# Designing a minibinder against HslV

Our target is the ATP-dependent protease subunit HslV from Thermodesulfovibrio yellowstonii.

Target sequence: MDFHGTTVLCVKRNDSVIIASDGQVTMGNTVLKHNAKKIRKLYNGQVLTGFAGSTADAFTLFERFEGKLETYKGNLLRAAVELAKDWRTDKILRRLEALLIVADKEHILIISGNGDVIEPEDQVAAIGSGGPFAFAAAKALYDNTELPAKEIAIKAMEIASKICIYTNNIIITEELS

Starting binder: SVEELVQYAIDLVEENAYLMEYLSEELLERIEMYAEVYEEAVEEEDEDVEYYREELIIFLEYVIEVVEAMIANQ

Here is the predicted structure of the unmutated complex.
Amino acid sequence: MDFHGTTVLCVKRNDSVIIASDGQVTMGNTVLKHNAKKIRKLYNGQVLTGFAGSTADAFTLFERFEGKLETYKGNLLRAAVELAKDWRTDKILRRLEALLIVADKEHILIISGNGDVIEPEDQVAAIGSGGPFAFAAAKALYDNTELPAKEIAIKAMEIASKICIYTNNIIITEELS
Amino acid sequence: SVEELVQYAIDLVEENAYLMEYLSEELLERIEMYAEVYEEAVEEEDEDVEYYREELIIFLEYVIEVVEAMIANQ
């Protein structure tokens, strides 16, 4: 059985916020711009989002979350809570099995289809099958080095790719700075 | 019509499945799911039927966009 890994890691350090994912082969700009990317910038580039789940579902969840951001004027927590409510009850959304990480310069949040909105204690969050490995590596680097957030994210994703058979070593990032 | 757009999107995905690996199966499953939700809303005279119709159309347009971009990029 072939798995295309879904691992998403978010790191916030020194006014930088980075989100990284695996699972996409870079075959030209069109594929990266128009496919159902696992990470994306929303709300005029002010919000990072990352998705773990079926690739076809990413578009729907990103579009719905962007709608919430517009409605609630970029209030990340309010938009996340309102998406989580819809995710439990909307006939379309409730069929989608996924997790989202969403982040702005203030907060990192994890949103699930169970109606959960979680703000992790750390400046590091991860989802997906390689998430625990990426999280552990990122936290160790964060606590024990002075590396910038982007370097932490890339190194942690590389480590996760060597441990988790569902996480590949093709790493894509988006950044707020 | 919506039914014609559904069939067009399905055909487009199936004809180009060789470009998409596992994505084609995921897109087909979701096209069917969106269509089913809309059809159920019509049968039940759901007050939100127009909402589900719009969501189906938006998803189908997205699917078409993705496939056309892949064709252009090959």
């Amino acid at each position: 059985m072939d798995f295309h890994g879904t691992t998403v890691l978010c790191v916030k350090r020194n006014d930088s916020v980075i989100i990284a994912s695996d699972g996409q082969v870079t075959m030209g700009n069109t594929v990266l711009k128009h496919n159902a990317k696992k990470i994306r910038k929303l709300y005029n580039g002010q919000v990072l989002t990352g998705f773990a789940g079926s690739t076809a579902d990413a578009f729907t969840l990103f579009e719905r979350f962007e709608g919430k951001l517009e409605t609630y004027k970029g209030n990340l927590l309010r938009a996340a809570v309102e998406l989580a409510k819809d995710w439990r009850t909307d006939k379309i959304l409730r069929r989608l099995e996924a997790l989202l990480i969403v982040a702005d310069k203030e907060h990192i949040l994890i949103i699930s289809g169970n109606g959960d909105v979680i703000e992790p204690e750390d400046q590091v969050a991860a989802i997906g099958s390689g998430g625990p490995f990426a999280f552990a590596a990122a936290k160790a680097l964060y606590d024990n080095t002075e590396l910038p957030a982007k370097e932490i994210a890339i190194k942690a994703m590389e480590i996760a790719s060597k441990i988790c058979i569902y996480t590949n070593n093709i790493i894509i990032t988006e950044e707020l700075s | 019509s919506v039914e014609e757009l559904v069939q067009y999107a399905i055909d487009l995905v199936e004809e180009n499945a060789y470009l998409m690996e596992y994505l084609s199966e995921e897109l087909l499953e979701r096209i069917e799911m969106y269509a089913e939700v809309y059809e159920e809303a019509v049968e039940e005279e759901d007050e939100d039927v127009e909402y589900y119709r719009e969501e189906l159309i938006i998803f189908l347009e997205y699917v078409i966009e993705v496939v056309e971009a892949m064709i252009a990029n090959q």

Every structure and binding effect here is a computed estimate that experiments would have to confirm.

## Aromatic side chains and the interface edges

We begin with Glu21→Ser + Tyr52→Glu. The binder's Glu21, in a loop, has no lasting contact, while Tyr52, on its third helix, rests against the target's Lys91 and Ile92. This variant's predicted engagement with the target fades sharply, and no reliable pose emerges. Replacing a ring with a charge beside Ile92 is a plausible cause, though the changes are not separated. We keep the starting binder as the working design.

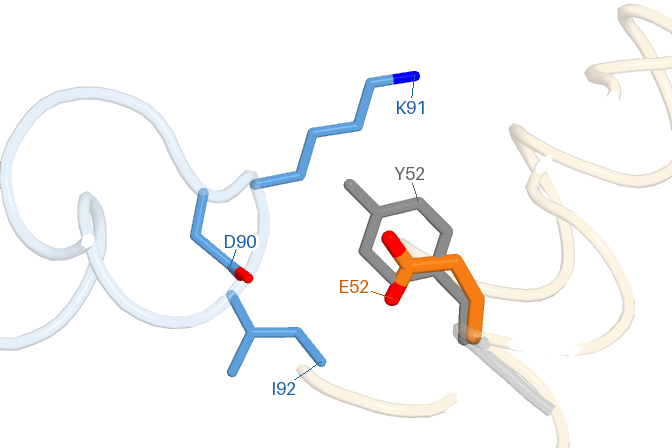
Tyr52→Glu, overlaid on the starting pose near Asp90, Lys91 and Ile92, with the old side chain gray, the new one orange and target residues blue. Dashes in these pictures mark polar contacts in a single prediction; the discussion ignores those that don't recur across predictions.

Next is Met70→Tyr, late in the third helix, where methionine just grazes the target's Asn35. Once it is in the sequence, predicted affinity is about unchanged. The ring reaches the target's Val31, but that seems to add little, and we leave it out.

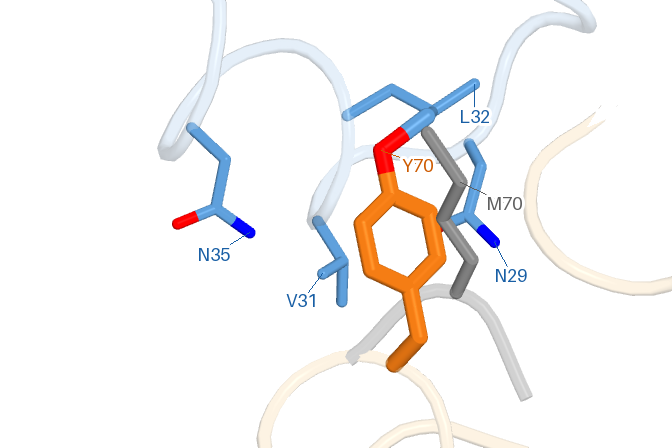
Met70→Tyr beside the target's Asn29, Val31, Leu32 and Asn35.

Now consider Tyr22→Phe + Tyr52→Phe. Tyr22, on the second helix, lies against the target's Asp2 and His4, and Tyr52 against Lys91 and Ile92. The thing to know about this pair is that it leaves the predicted interaction much as it was. Phe22 loses contact, while Phe52 keeps both partners, suggesting that position 52 can do without its hydroxyl. Both tyrosines stay.

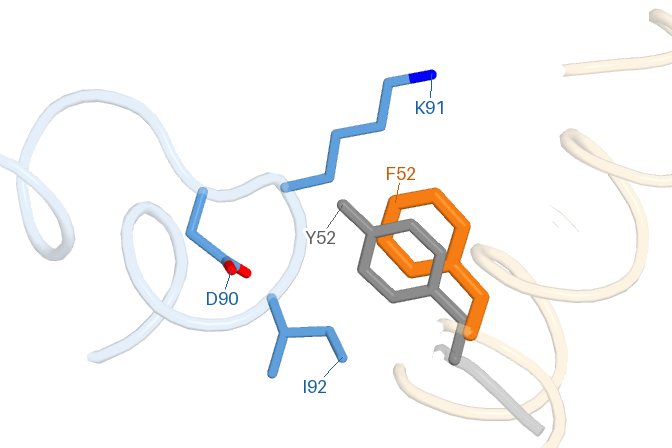
Tyr52→Phe with the target's Asp90, Lys91 and Ile92.

Take Leu27→Phe + Glu55→Thr + Met70→Tyr. On the second helix, Leu27 touches the target's Ala56. On the third, Glu55 forms a salt bridge with the target's Arg64 and touches Ile92, and Met70 brushes Asn35. Given these changes, the binder is predicted to bind better. Phe27 still covers Ala56, Thr55 gives up the salt bridge but keeps Ile92, and Tyr70 meets Leu32. Tyr70 did little alone, so the benefit probably involves the other changes. All three enter the working design.

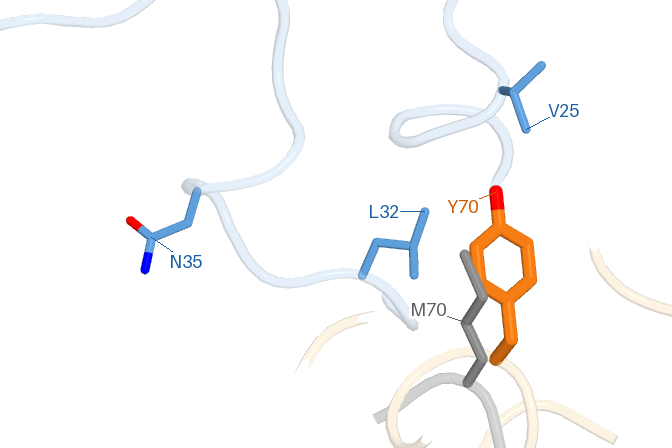
Met70→Tyr near the target's Val25, Leu32 and Asn35.

## The third helix and its neighbors

We turn to Tyr62→Leu + Glu65→Val + Asn73→His. Tyr62 lies against the target's Phe59, Glu65 has no regular partner, and Asn73 now touches the target's Val31. Modelled engagement falls away steeply, with no dependable pose. Losing the aromatic pairing with Phe59 could be responsible, but we cannot single it out. We discard the set.

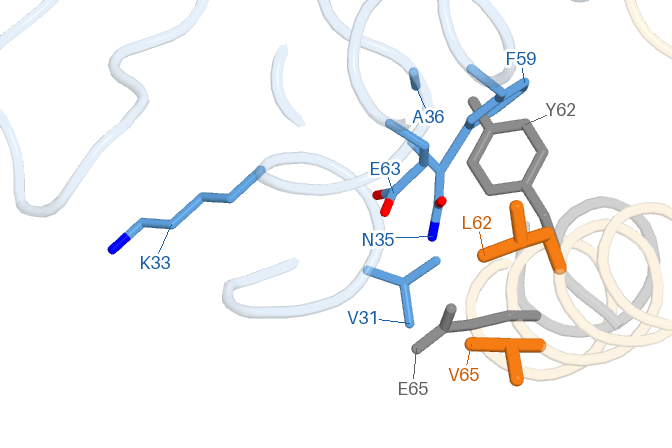
Tyr62→Leu + Glu65→Val amid the target's Val31, Lys33, Asn35, Ala36, Phe59 and Glu63.

What about Glu65→Gln alone, at that unpartnered position? With it in place, affinity is expected to stay about level. The amide hydrogen-bonds to the target's Asn35, perhaps gaining little over bonding to water. Glu65 remains.

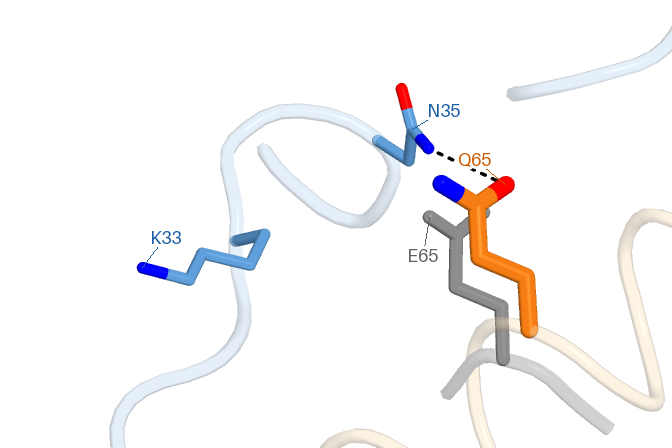
Glu65→Gln near the target's Lys33 and Asn35.

The next trial is Glu36→Gln + Ile58→Ser + Ala69→Ile. Glu36, on the second helix, pairs with the target's Arg95. On the third, Ile58 contacts the target's Phe59, and Ala69 skims Val31. Together, these changes leave the modelled interaction essentially alone. Gln36 loses the salt bridge, Ser58 hydrogen-bonds to the target's Glu63, and Ile69 settles against Val31. Gains and losses may cancel, and nothing is carried forward.

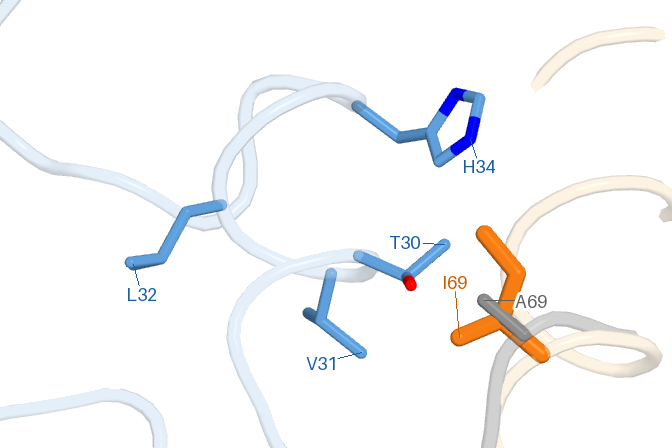
Ala69→Ile with the target's Thr30, Val31, Leu32 and His34.

Then comes Leu23→Tyr + Tyr51→Pro + Tyr70→Ile. Leu23, early in the second helix, touches the target's Thr55. Tyr51, early in the third, hydrogen-bonds to the target's Arg64 and Asp90, and Tyr70 contacts Leu32. If given these changes, the binder is expected to bind worse. The pose moves: Tyr23 extends to the target's Val25 and Met27, Ile70 also meets Met27, and Pro51 makes no lasting contact. The binder's Asp46 loses its salt bridge to Lys91 as well. Those lost polar links may outweigh the new packing, and we drop the set.

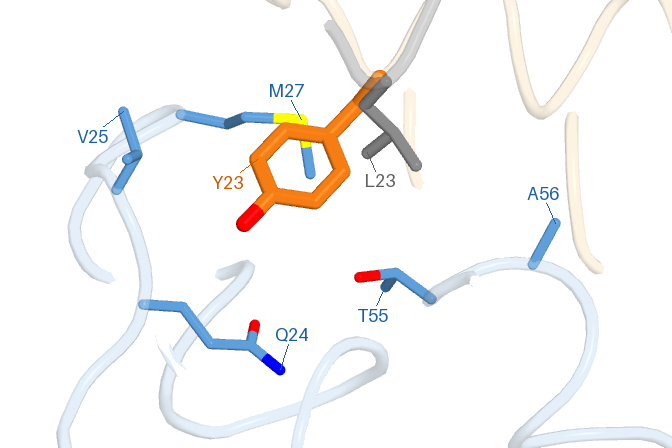
Leu23→Tyr among the target's Gln24, Val25, Met27, Thr55 and Ala56.

## Around the target's Asp90, Phe59 and Lys91

Tyr51→Lys replaces that same partner of the target's Arg64 and Asp90. This variant's engagement is predicted to intensify. Lysine forms a salt bridge with Asp90, and new hydrogen bonds join the binder's Tyr52 to the Lys91 backbone and the binder's Thr55 to Arg64. This network apparently outweighs having a positive charge near Arg64. Lys51 joins the working design.

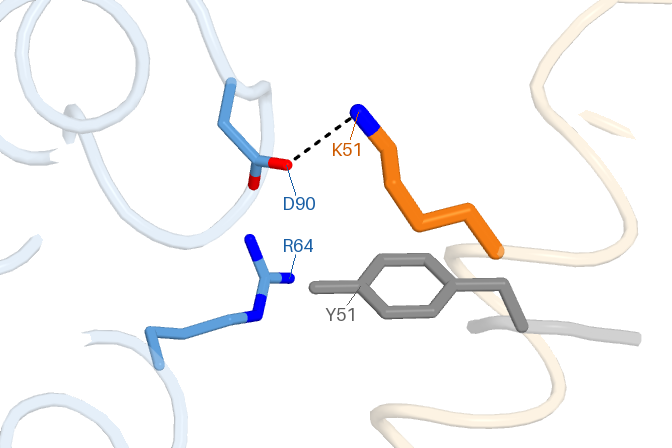
Tyr51→Lys with the target's Arg64 and Asp90.

Ile58→Leu rearranges a side chain lying against the target's Phe59. Once leucine is there, predicted affinity is higher. Its partner is still Phe59, so the contacts alone don't explain the gain. Leucine may fit the ring more comfortably, and it generally suits helices better than isoleucine. We keep it.

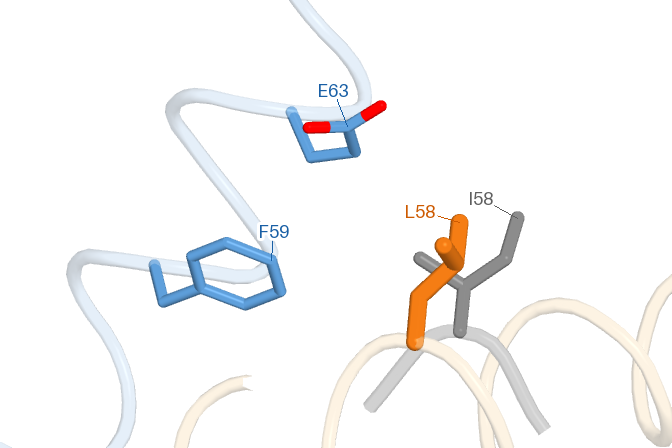
Ile58→Leu beside the target's Phe59 and Glu63.

On the second helix, we try Tyr34→Phe + Glu44→Leu. Tyr34 hydrogen-bonds to the target's Thr60 and nestles against it and Ile92, while Glu44 pairs with Lys91. The pair makes little difference to the predicted interaction. Phe34 preserves the packing, Leu44 loses contact, and the binder's Glu36 lets go of Arg95. The ring at 34 seems to matter more than these polar links. Neither change is adopted.

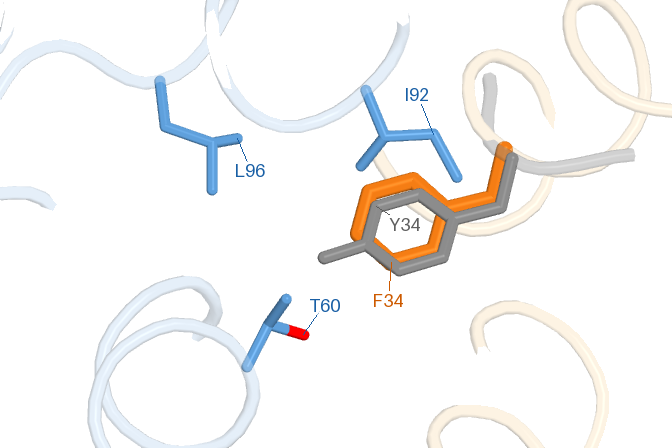
Tyr34→Phe with the target's Thr60, Ile92 and Leu96.

Back on the third helix, we have Phe59→Tyr + Asn73→Asp. The binder's Phe59 rests on the target's Ala56, and Asn73 now touches Leu32. With both changes, the binder is predicted to bind better. Tyr59 hydrogen-bonds to the Ala56 backbone, while Asp73 has no stable partner. Elsewhere, the binder's Glu65 and Val66 meet the target's His34, although some polar contacts disappear, including Glu36 with Arg95. Tyr59's bond is an appealing explanation, but this trial doesn't isolate it. Both changes go forward.

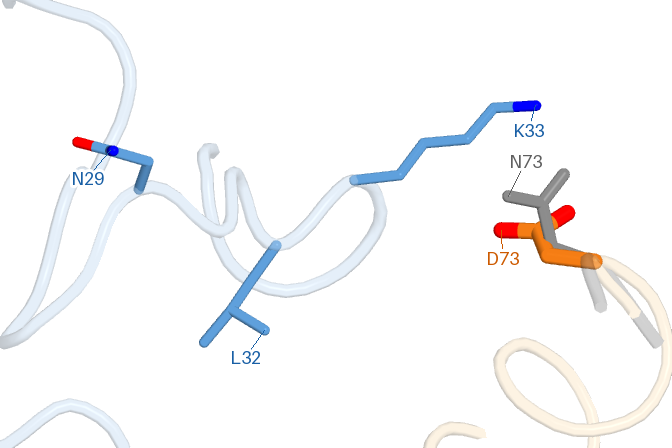
Asn73→Asp near the target's Asn29, Leu32 and Lys33.

Glu44→Val revisits the residue at the end of the second helix that pairs with the target's Lys91. Computed engagement remains steady. Valine makes no lasting contact, so this salt bridge looks dispensable, perhaps because the binder's Asp46 also serves Lys91. We retain Glu44.

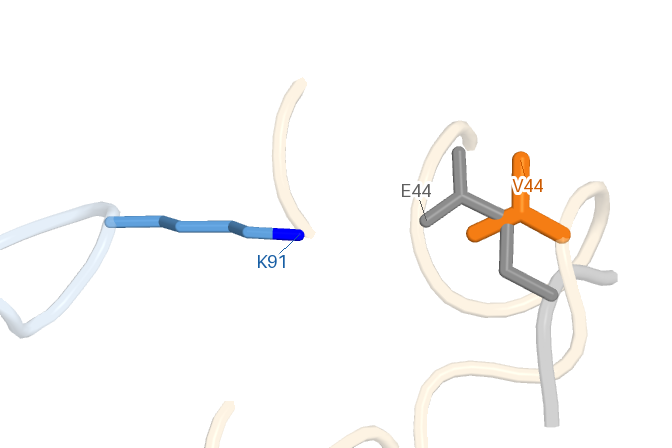
Glu44→Val beside the target's Lys91.

## Facing the target's Ala56, Thr60 and Arg64

Consider Tyr59→Arg + Tyr62→Phe. The binder's Tyr59 bonds to the Ala56 backbone, and Tyr62 leans on the target's Phe59. Once both changes are in, predicted affinity is far lower, and no trustworthy pose is found. A flexible, charged arginine may suit a ring's place poorly, though losing Tyr62's hydroxyl could contribute. The working design stands.

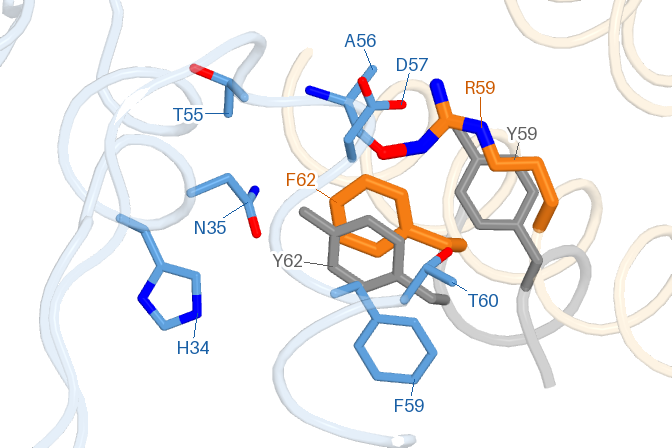
Tyr59→Arg + Tyr62→Phe near the target's His34, Asn35, Thr55, Ala56, Asp57, Phe59 and Thr60.

Tyr59→Trp alters only the residue bonded to the target's Ala56 backbone. This change weakens the predicted interaction. Tryptophan touches Ala56 but doesn't make the hydrogen bond, which suggests that a larger ring cannot substitute for a well-placed hydroxyl. Tyr59 stays.

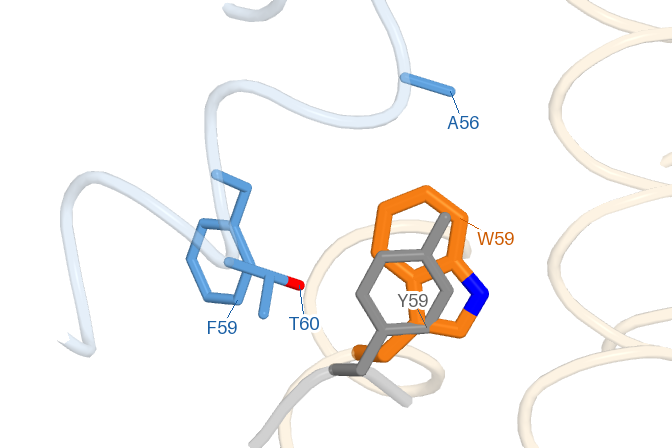
Tyr59→Trp with the target's Ala56, Phe59 and Thr60.

Tyr34→Trp makes the same swap on the second helix, against the target's Thr60 and Ile92. Given this change, the binder is expected to bind much worse. Trp34 keeps Ile92 but loses Thr60, the pose shifts, and Lys91 trades the binder's Glu44 and Asp46 for Glu40. Since phenylalanine was tolerated without a hydroxyl, bulk is the probable problem. We keep Tyr34.

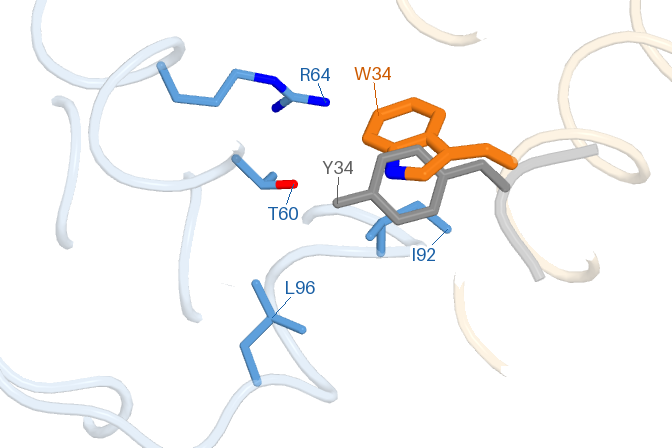
Tyr34→Trp among the target's Thr60, Arg64, Ile92 and Leu96.

Now take Glu50→Asp + Leu58→Ile + Tyr59→Phe, all on the third helix. Glu50 has no regular partner, Leu58 contacts the target's Phe59, and Tyr59 bonds to the Ala56 backbone. Engagement is predicted to fade. Asp50 remains unpartnered, Ile58 touches the target's Phe59 and Glu63, and the binder's Phe59 merely grazes its neighbors. This fits the earlier preferences for Leu58 and Tyr59 without telling us each one's share. We set the variant aside.

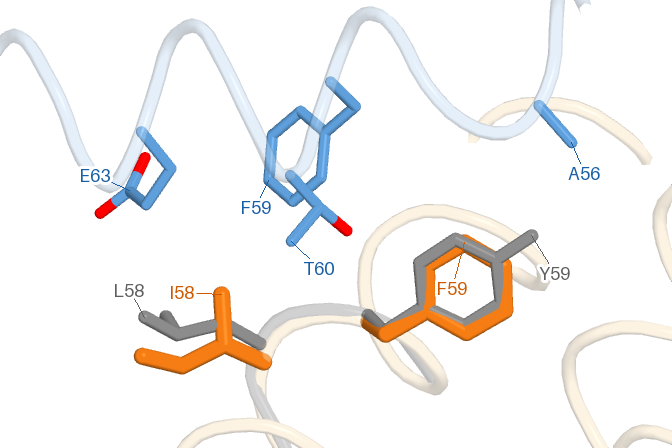
Tyr59→Phe + Leu58→Ile beside the target's Ala56, Phe59, Thr60 and Glu63.

We move to Glu21→Gly + Tyr22→Gly + Thr55→Gln. Glu21 brushes the target's Thr26, and Tyr22 now hydrogen-bonds to the target's Thr55. The binder's own Thr55 bonds to Arg64 and touches Ile92. With these changes in, affinity is expected to be much lower. Neither glycine holds a contact, Gln55 keeps Arg64 but loses Ile92, and the binder's Lys51 parts from Asp90. A loosened start to the second helix and poorer packing at 55 could both contribute. None is kept.

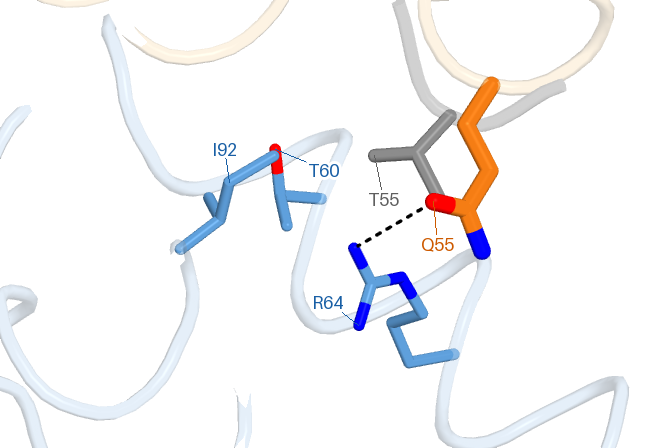
Thr55→Gln with the target's Thr60, Arg64 and Ile92.

## What HslV wants from a binder

The best design overall carries Leu27→Phe + Tyr51→Lys + Glu55→Thr + Ile58→Leu + Phe59→Tyr + Met70→Tyr + Asn73→Asp. It is predicted to bind far better than the starting binder, with a confidently modelled interface.

Final binder: SVEELVQYAIDLVEENAYLMEYLSEEFLERIEMYAEVYEEAVEEEDEDVEKYRETLILYLEYVIEVVEAYIADQ

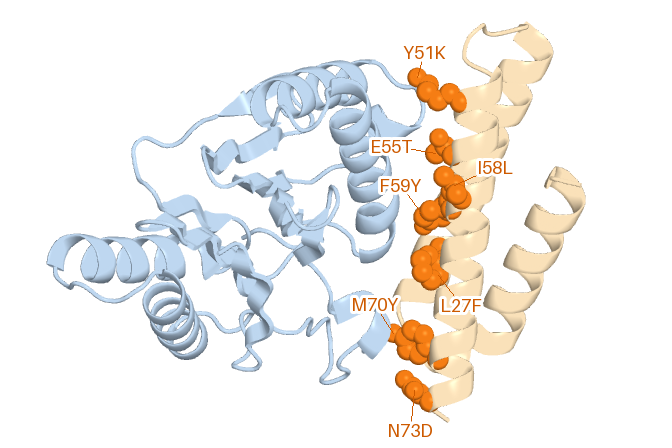
The final complex, with the target pale blue, the binder pale orange and side chains that differ from the start as orange spheres.

The predictions favor covering the target's hydrophobic spots with side chains of the right size. Around Ile92, that means a single aromatic ring at binder positions 34 and 52, with a compact threonine at 55 that also bonds to Arg64. Against the target's Phe59, they favor Leu58 and, less certainly, Tyr62. At Ala56, they favor Tyr59 for its backbone hydrogen bond, with Phe27 alongside.

Among charges, the clearest preference is for the binder's Lys51 opposite Asp90. The salt bridges from Glu36 and Glu44 appear optional. Those from Arg30 to the target's Asp57 and Asp46 to Lys91 are in the final model but were never tested directly. Extra contacts from positions 65, 69 and 70 show no clear benefit of their own.

The predictions argue against tryptophan at 34 or 59. More tentatively, since these came with other changes, they also discourage glutamate at 52, arginine at 59, leucine at 62, proline at 51, glutamine at 55 and glycines at 21 and 22.